The surface this antibody Fv covers is mostly β-strand, with small nonpolar side chains set among serines and threonines and charged residues at either end. It belongs to a bacterial TonB C-terminal domain-containing protein.

The target's sequence: MTNLALLPMPVPSKVRPYTLVAVFEVDEQGHAKLLHFNESKDASYNKKIRAMLAEIRFRPATKPDGTPVRDTTSIVAEARL

The starting Fv: VH: QVQLVQSGAEVKKPGSSVKVSCKASGGTFNLRIASWVRQAPGQGLEWMGWIFLSSGLTNYAQKFQGRVIITADESSNTAYMELNSLKSEDTAVYYCAKTAYYRGGGLLIIDGWAFDIWGQGTMVTVSS VL: DIVLTQTPLSLPVSLGDQASISCRSSQSSSSSFARSFLHWYLQKPGQSPKLLIYKLSNRFSGVPDRFSGSGSGTDFTLKISRVEAEDLGVYFCSQTTYKLPITFGAGTKLELK

Co-folded model of the target and the binder:
């Protein structure tokens, strides 16, 4: 995992508390396809979340022999005070 | 030693409710993400739901939606499971389990949703 | 929901035997999703479940190398190369996807003949 994604700031007060759980499928080259995330109550904020998620890149998973494989991963980001 | 310590066994009547606690102790780890899993006598494991302790975000198995309430107190590293309208078929051992995670660049990474630490279990008996 | 079918439900063995336990998933979509979310747990008599293998083939910390997991598609296998007394108990596979609940197989009881 090489990406350092954080929730887009500022987080609207009506959205807090919020835990982003996003699920990606990561290909053998490390390119990620967003499969799902738990949308917040604020549609404008969800657009910012999608924009941030679209830029995340992951290291590919490997078999024990080092061969890259397609994999699924979940990330969590939290709105903290 | 890092462990999850659950509240003691309970005997309940049909129609009542039970609330089981699960506290992480014995180290610096944070529970962060907890699940509740039950096991009826002689039976397999049945996932009930999970909670993120920081936000209170929950997800419940369809079977328990409307009867289960999972809560947490992040400051005390404790999760709770309340099951309402108890029936005899709710007689089971109730486990809490921690979702495995690691940190990557300020994020928590949940790799596969495996349960790496389990509580000792809490027997709940619902007498008919 | 994912249905996990474990076979056999009971596996009598002698100490030192090789043991093989099967888990078949009803989720036929992507084998990469199945691999990413398939785990094995051991519940010894009178104990809580403990994680053995996560994400198909990764041994959890402290798990002896006589345990191995493998599989593809919808068919997954846990193998024990030489059964020891401490390996006795009930083995569960588990699986989820991002849209489905976490589910468990019915368990396979590894027991002495």

Every structure and outcome here is computed, and none is measured. Binder residues carry HC or LC for the heavy or light chain, and residues without a prefix are the target's. Numbering is sequential along each chain. Each candidate is compared with the baseline, the best design so far.

HC Ile110 hydrogen-bonds backbone to backbone with Ser74 and rests on Val76, while HC Asp111 grazes Thr73. With HC Ile110His and HC Asp111Tyr, is predicted binding tightened or loosened? Loosened, by the look of it. The candidate cannot be placed reliably on the target, so no contacts explain why.

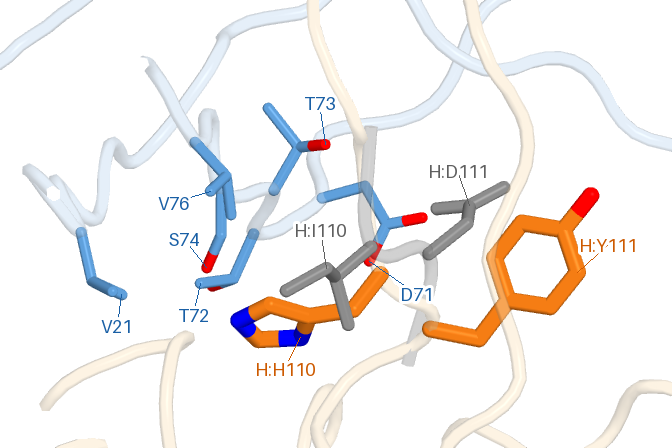
HC Ile110His and HC Asp111Tyr near Thr73, Ser74 and Val76, with old side chains gray, new ones orange and target residues blue. In every panel, a dashed line is a polar contact in that particular model; the description keeps to bonds found in a majority of the models.

HC Ser54 hydrogen-bonds to Glu78. Does HC Ser54Pro, with HC Ile110Leu over Val76, strengthen binding? No, predicted binding gets weaker, and the pose is uncertain. Proline has no hydroxyl to offer Glu78, which may contribute.

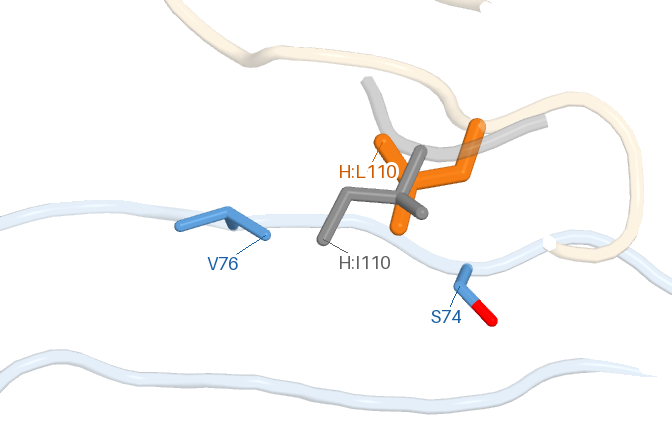
HC Ile110Leu beside Ser74 and Val76.

HC Phe52 lies across Thr19, Val21 and Val76, sharing that last valine with HC Ile110. Do HC Phe52Leu and HC Ile110Gln damage binding? They do; modelled binding suffers. No dependable pose emerges, but a smaller side chain and a polar one plausibly cover these valines less well.

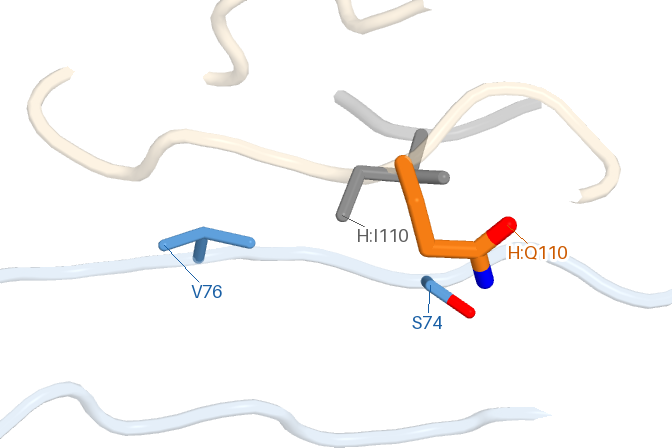
HC Ile110Gln laid onto the baseline pose, with Ser74 and Val76.

HC Leu57 brushes Thr19, Val21 and Asn38, and HC Trp113 hydrogen-bonds to Ser74. With HC Leu57Ser and HC Trp113Thr, is binding tighter or looser? Looser, the prediction says. The placement is unclear, though both shorter side chains may fall short of the target.

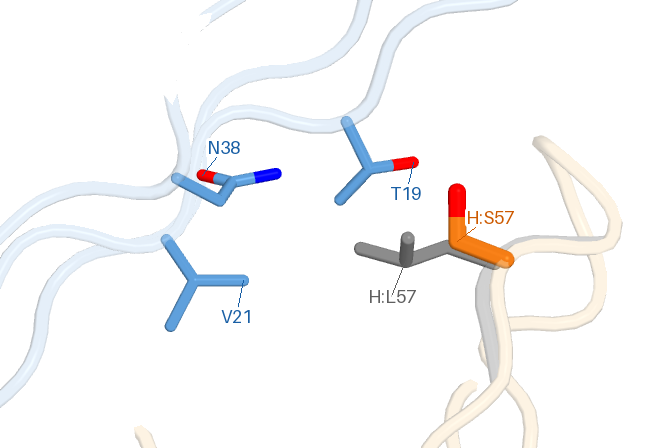
HC Leu57Ser laid onto the baseline pose, with Thr19, Val21 and Asn38.

Do HC Phe52Tyr and HC Leu57Asp, both replacing residues that face Thr19 and Val21, strengthen binding? No, it is expected to weaken. Without a trustworthy pose, we can only suspect that a hydroxyl and a charge are costly to bury here.

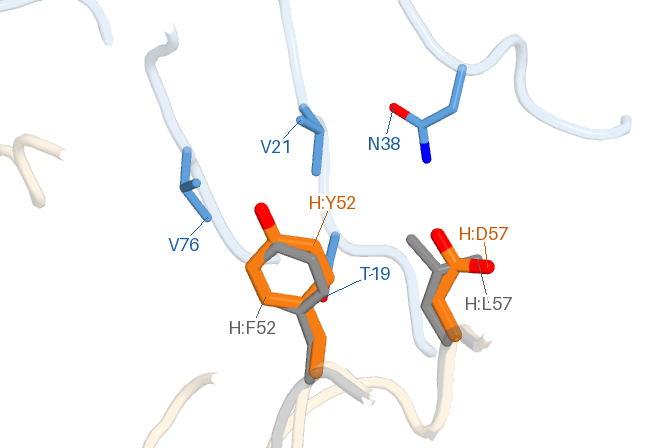
HC Phe52Tyr and HC Leu57Asp laid onto the baseline pose, with Thr19, Val21, Asn38 and Val76.

HC Ala100 and HC Gly104, in CDR-H3, make no lasting contact with the target. Do HC Ala100Lys and HC Gly104Ile damage binding? They don't; predicted binding improves, and this becomes the baseline. Neither new residue steadily touches the target, so contacts don't explain the gain. Replacing a glycine might restrain the loop.

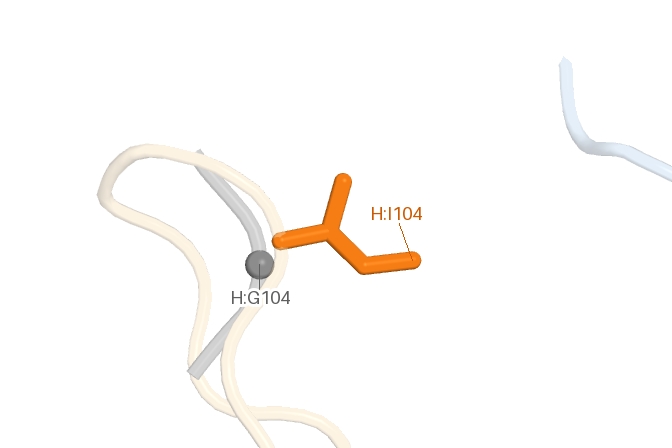
HC Gly104Ile, with no target residue near enough to draw.

HC Ser55 hydrogen-bonds to Thr19, and LC Ser36 to Asp71 and the Thr72 backbone. With HC Ser55Ile and LC Ser36Asp, is modelled binding tightened or loosened? Greatly loosened, with no reliable pose. Both hydroxyls are gone, and the new aspartate may repel Asp71.

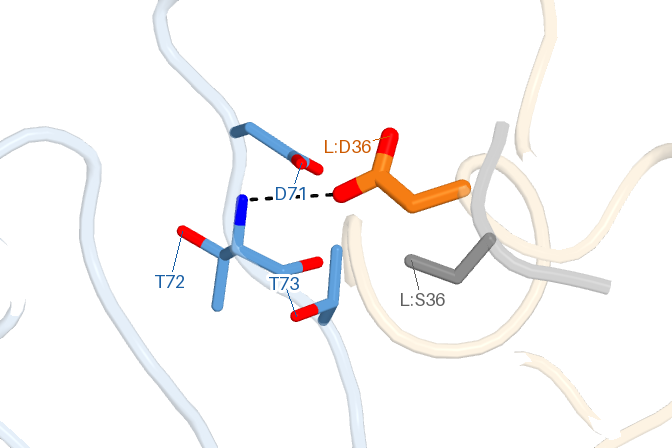
LC Ser36Asp near Asp71, Thr72 and Thr73.

HC Leu108 pairs its backbone with Val76 and leans on that residue, while HC Leu53 and LC Pro101 have no steady target contact. Do HC Leu53Pro, HC Leu108Phe and LC Pro101Thr strengthen binding? Yes, predicted binding strengthens, and all three join the baseline. HC Phe108 keeps the hold on Val76 and also reaches Glu78. Elsewhere, HC Leu57 settles on Thr19 and LC Leu100 on Val21 and Val23, while LC Tyr98 leaves Val23 and His36. The longer reach may help, but no single change can take the credit.

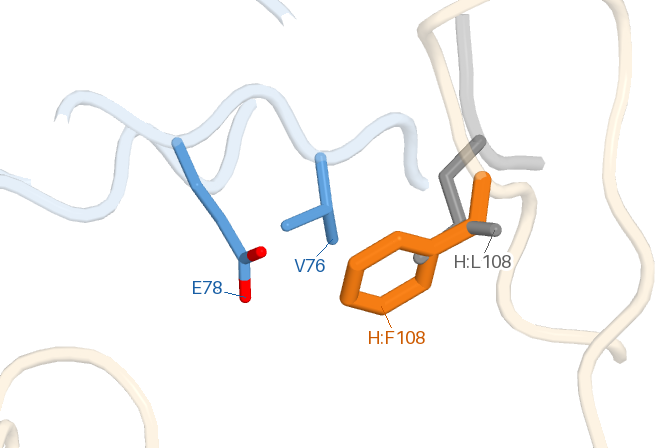
HC Leu108Phe beside Val76 and Glu78.

HC Phe108 now spans Val76 and Glu78, HC Ile110 holds Ser74 and Val76, and LC Phe37 rests on Thr72. Do HC Phe108Tyr, HC Ile110Trp and LC Phe37Trp damage binding? They do; computed binding suffers. The backbone pairing survives, and LC Trp37 adds contact with Val23 and Thr73 and a hydrogen bond to the Thr72 backbone. But HC Tyr108 loses its packing, LC Ser36 releases Thr72, and LC Ser32 leaves Arg70. The larger rings may displace better contacts than they make.

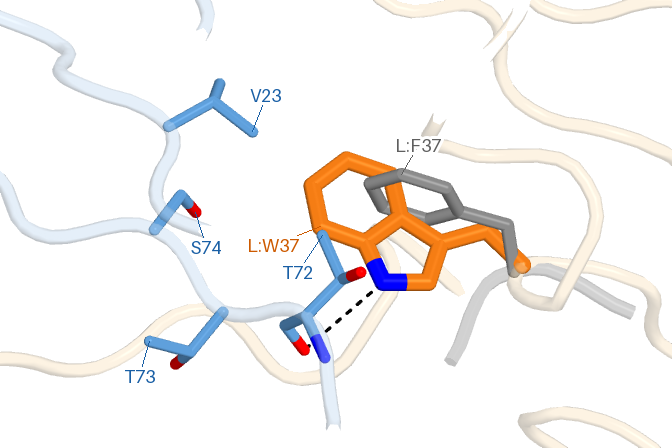
LC Phe37Trp with Val23, Thr72, Thr73 and Ser74.

In this baseline, neither HC Phe29 nor HC Asp111 consistently touches the target. With HC Phe29Ser and HC Asp111Leu, is predicted binding tightened or loosened? Tightened, it appears, and both are carried forward. Neither new residue engages the target. HC Ile110 gains packing against Ser74 and LC Leu100 loses Val21, so the benefit is probably indirect.

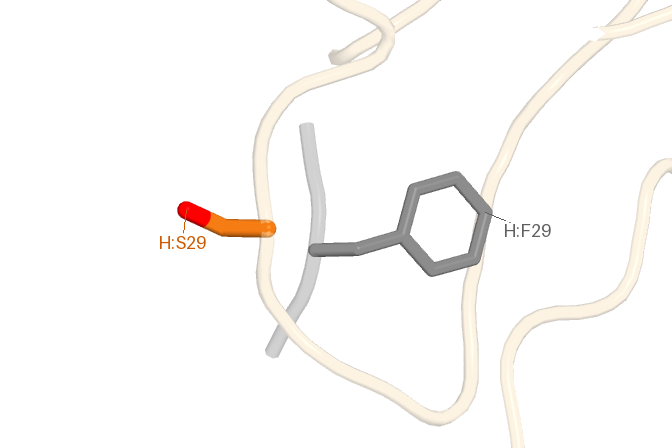
HC Phe29Ser, with the old binder laid onto the new pose and no target residue near enough to draw.

HC Leu57 sits on Thr19, and HC Ile109 against Met1 and Ile75. Do HC Leu57Ala and HC Ile109Gly strengthen binding? No, predicted binding gets much weaker. The alanine only grazes Thr19 and the glycine Ser74. A new hydrogen bond from HC Tyr102 to Thr73 apparently cannot repay the lost nonpolar contact.

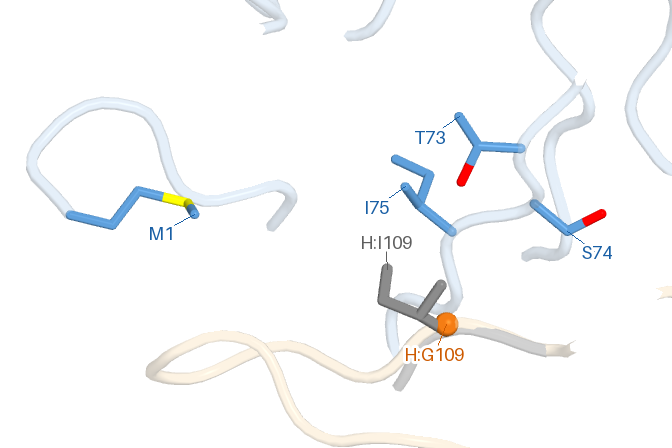
HC Ile109Gly with Met1, Thr73, Ser74 and Ile75.

HC Ser55 bonds to Thr19 while tucked against Pro17 and Tyr18. LC Ser32 touches Arg70 and Asp71 and hydrogen-bonds to Thr72, where LC Phe37 also rests. Do HC Ser55Val, LC Ser32Thr and LC Phe37Leu damage binding? They do; modelled binding suffers badly. The pose is unresolved, though valine's lack of a hydroxyl for Thr19 is one possible cause.

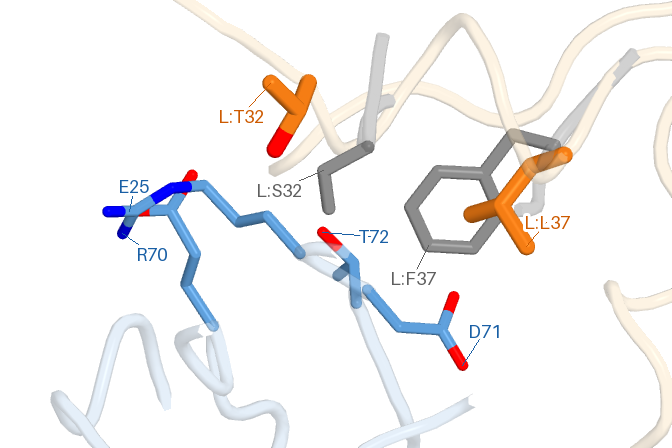
LC Ser32Thr and LC Phe37Leu laid onto the baseline pose, with Glu25, Arg70, Asp71 and Thr72.

HC Gly106 skims Leu6 and Val76, while HC Ile110 pairs with the Ser74 backbone and covers Ser74 and Val76. With HC Gly106Arg and HC Ile110Phe, is binding tighter or looser? Far looser, as computed. The arginine hardly meets Leu6, the phenylalanine keeps only Val76, and HC Leu107 slips off Leu4 and Ala77. The loop seems to sit less well along the strand, although bulk alone need not break the backbone bond, since tryptophan keeps it.

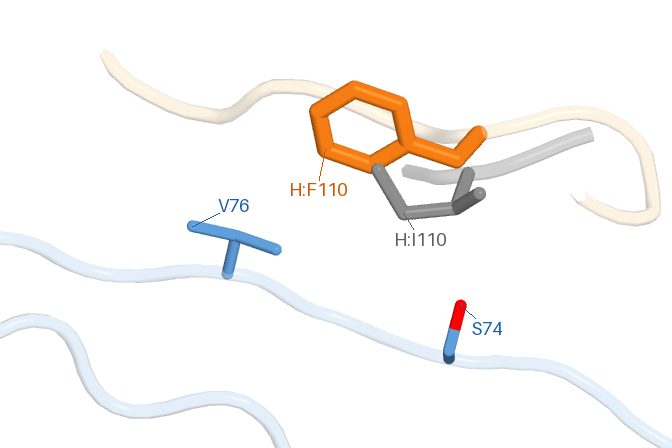
HC Ile110Phe beside Ser74 and Val76.

HC Leu107 contacts Leu4, Leu6 and Ala77, HC Ile109 covers Met1 and Ile75, and HC Ser55 still bonds to Thr19. Do HC Ser55Gln, HC Leu107Phe and HC Ile109Glu strengthen binding? No, it is predicted to weaken sharply. The glutamine trades Thr19 for hydrogen bonds to the backbones of Tyr18 and Ala79, and the phenylalanine meets Met1, Leu4, Ile75 and Ala77. The glutamate bonds to Thr73 but gives up the isoleucine's packing. HC Phe52 also loses Thr19, and HC Phe108 loses Glu78. The new polar bonds probably cannot offset these losses.

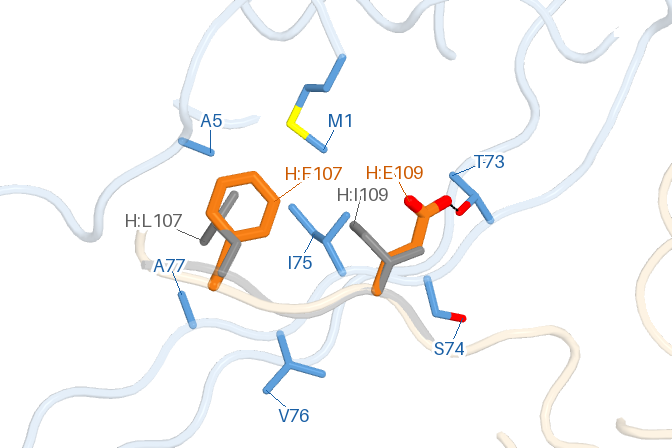
HC Leu107Phe and HC Ile109Glu with Met1, Thr73, Ile75 and Ala77.

Does HC Phe108Met, removing the ring that lies over Val76 and Glu78, damage binding? It doesn't; predicted binding improves, and methionine enters the baseline. It keeps both contacts and the backbone bond, while HC Leu107 gains packing on Ile75 and HC Trp113 on Ser74. This change stands alone, so it earns the credit. Its flexible chain may let its neighbours settle closer.

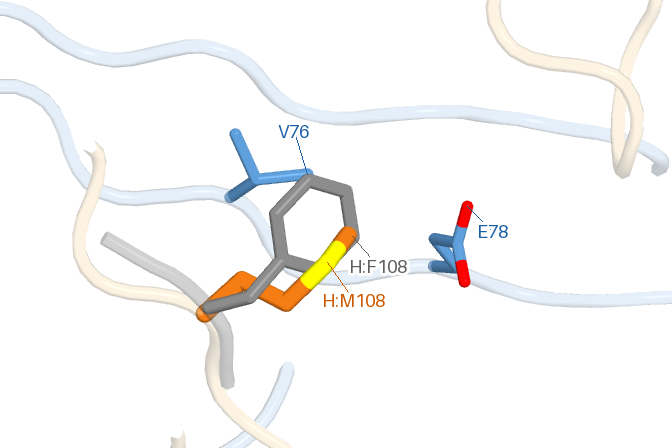
HC Phe108Met beside Val76 and Glu78.

HC Tyr102 has no steady target contact, HC Ile104 grazes Met1, and LC Ser36 hydrogen-bonds to Asp71 and the Thr72 backbone. With HC Tyr102Arg, HC Ile104Thr and LC Ser36Val, is modelled binding tightened or loosened? Loosened, it seems. The new HC residues make little or no contact, and HC Met108 loses Glu78. The valine touches Asp71 and Thr72 but bonds to neither, a likely part of the cost.

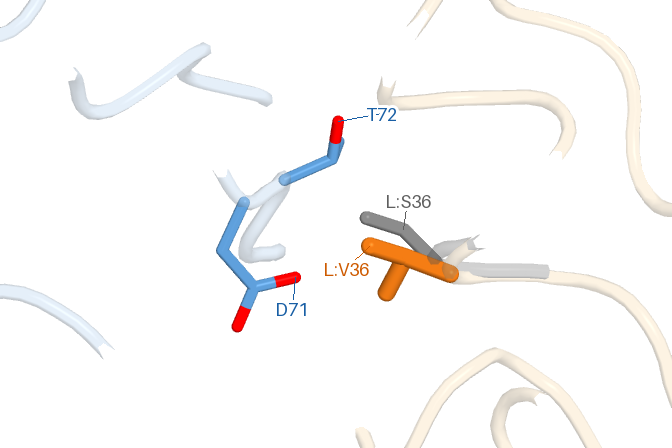
LC Ser36Val beside Asp71 and Thr72.

Does HC Met108Trp, replacing the chain stretched across Val76 and Glu78, strengthen binding? No, computed binding gets far weaker. Tryptophan keeps the backbone bond and packing at Val76 but misses Glu78, and HC Ser55 comes away from Tyr18. The rigid double ring probably fits this spot poorly.

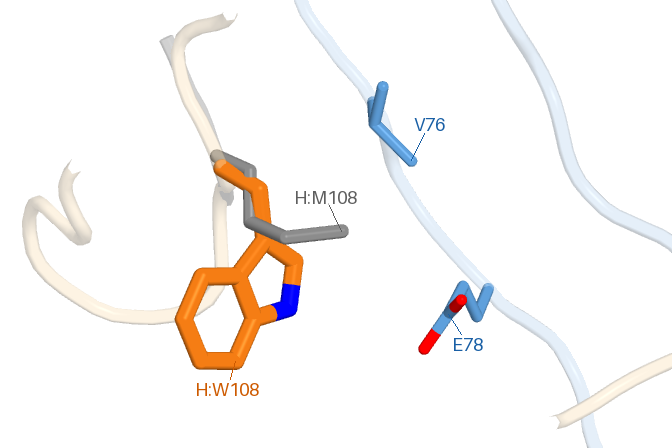
HC Met108Trp beside Val76 and Glu78.

HC Phe52 covers Thr19, Val21 and Val76, and HC Ile109 rests on Ile75. Do HC Phe52Trp and HC Ile109Ser damage binding? They do; predicted binding suffers greatly. No convincing pose is found, so crowding by tryptophan and lost cover on Ile75 remain guesses.

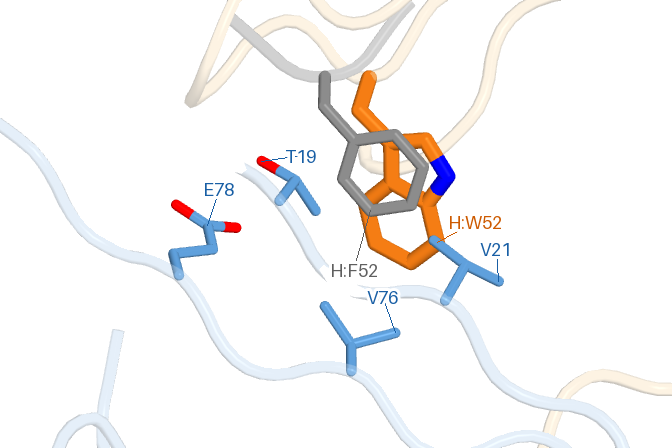
HC Phe52Trp with Thr19, Val21, Val76 and Glu78.

The best design overall is therefore the baseline reached with HC Phe108Met, and it is predicted to bind far better than the start. Relative to the start, it carries HC Phe29Ser, HC Leu53Pro, HC Ala100Lys, HC Gly104Ile, HC Leu108Met, HC Asp111Leu and LC Pro101Thr.

Its sequence: VH: QVQLVQSGAEVKKPGSSVKVSCKASGGTSNLRIASWVRQAPGQGLEWMGWIFPSSGLTNYAQKFQGRVIITADESSNTAYMELNSLKSEDTAVYYCAKTKYYRIGGLMIILGWAFDIWGQGTMVTVSS VL: DIVLTQTPLSLPVSLGDQASISCRSSQSSSSSFARSFLHWYLQKPGQSPKLLIYKLSNRFSGVPDRFSGSGSGTDFTLKISRVEAEDLGVYFCSQTTYKLTITFGAGTKLELK

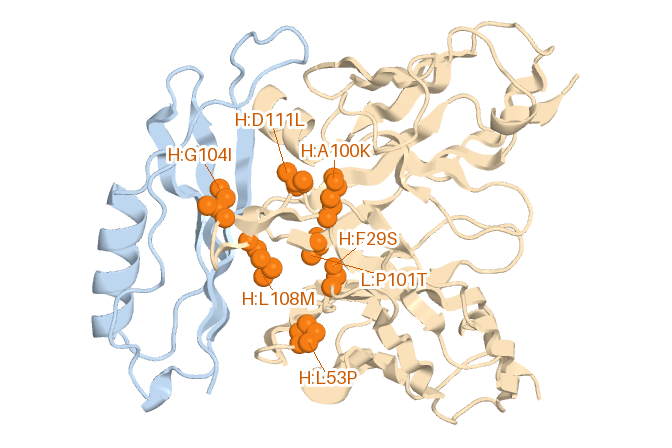
The whole final complex, with the target pale blue, the binder pale orange and side chains that differ from the start as orange spheres.

So what does this target want? The predictions favor a CDR-H3 that runs along its strand, with HC positions 108 and 110 pairing backbone to backbone with Val76 and Ser74. They favor medium-sized nonpolar side chains on that loop: HC Leu107 and HC Ile109 around Ile75, HC Ile110 on Val76, and HC Met108 reaching from Val76 to Glu78. Only HC position 108 is tested alone, where methionine beats phenylalanine and, by far, tryptophan. The other preferences are inferred from combined changes.

Around that core, the predictions favor HC Phe52 and HC Leu57 on the patch around Thr19, HC Trp113 at Ser74, and LC Phe37 on Thr72. Small hydroxyl side chains suit HC Ser54, HC Ser55 and LC Ser36, which bond to Glu78, Thr19 and Asp71 respectively. Salt bridges from HC Glu74 to Arg80 and LC Lys55 to Asp71 persist, though their worth is untested. The computed outcomes argue against replacing those serines, shrinking the nonpolar contacts or making them polar, and crowding the strand with large rings. They also suggest looking beyond the interface, since most of the retained changes have no steady contact with the target.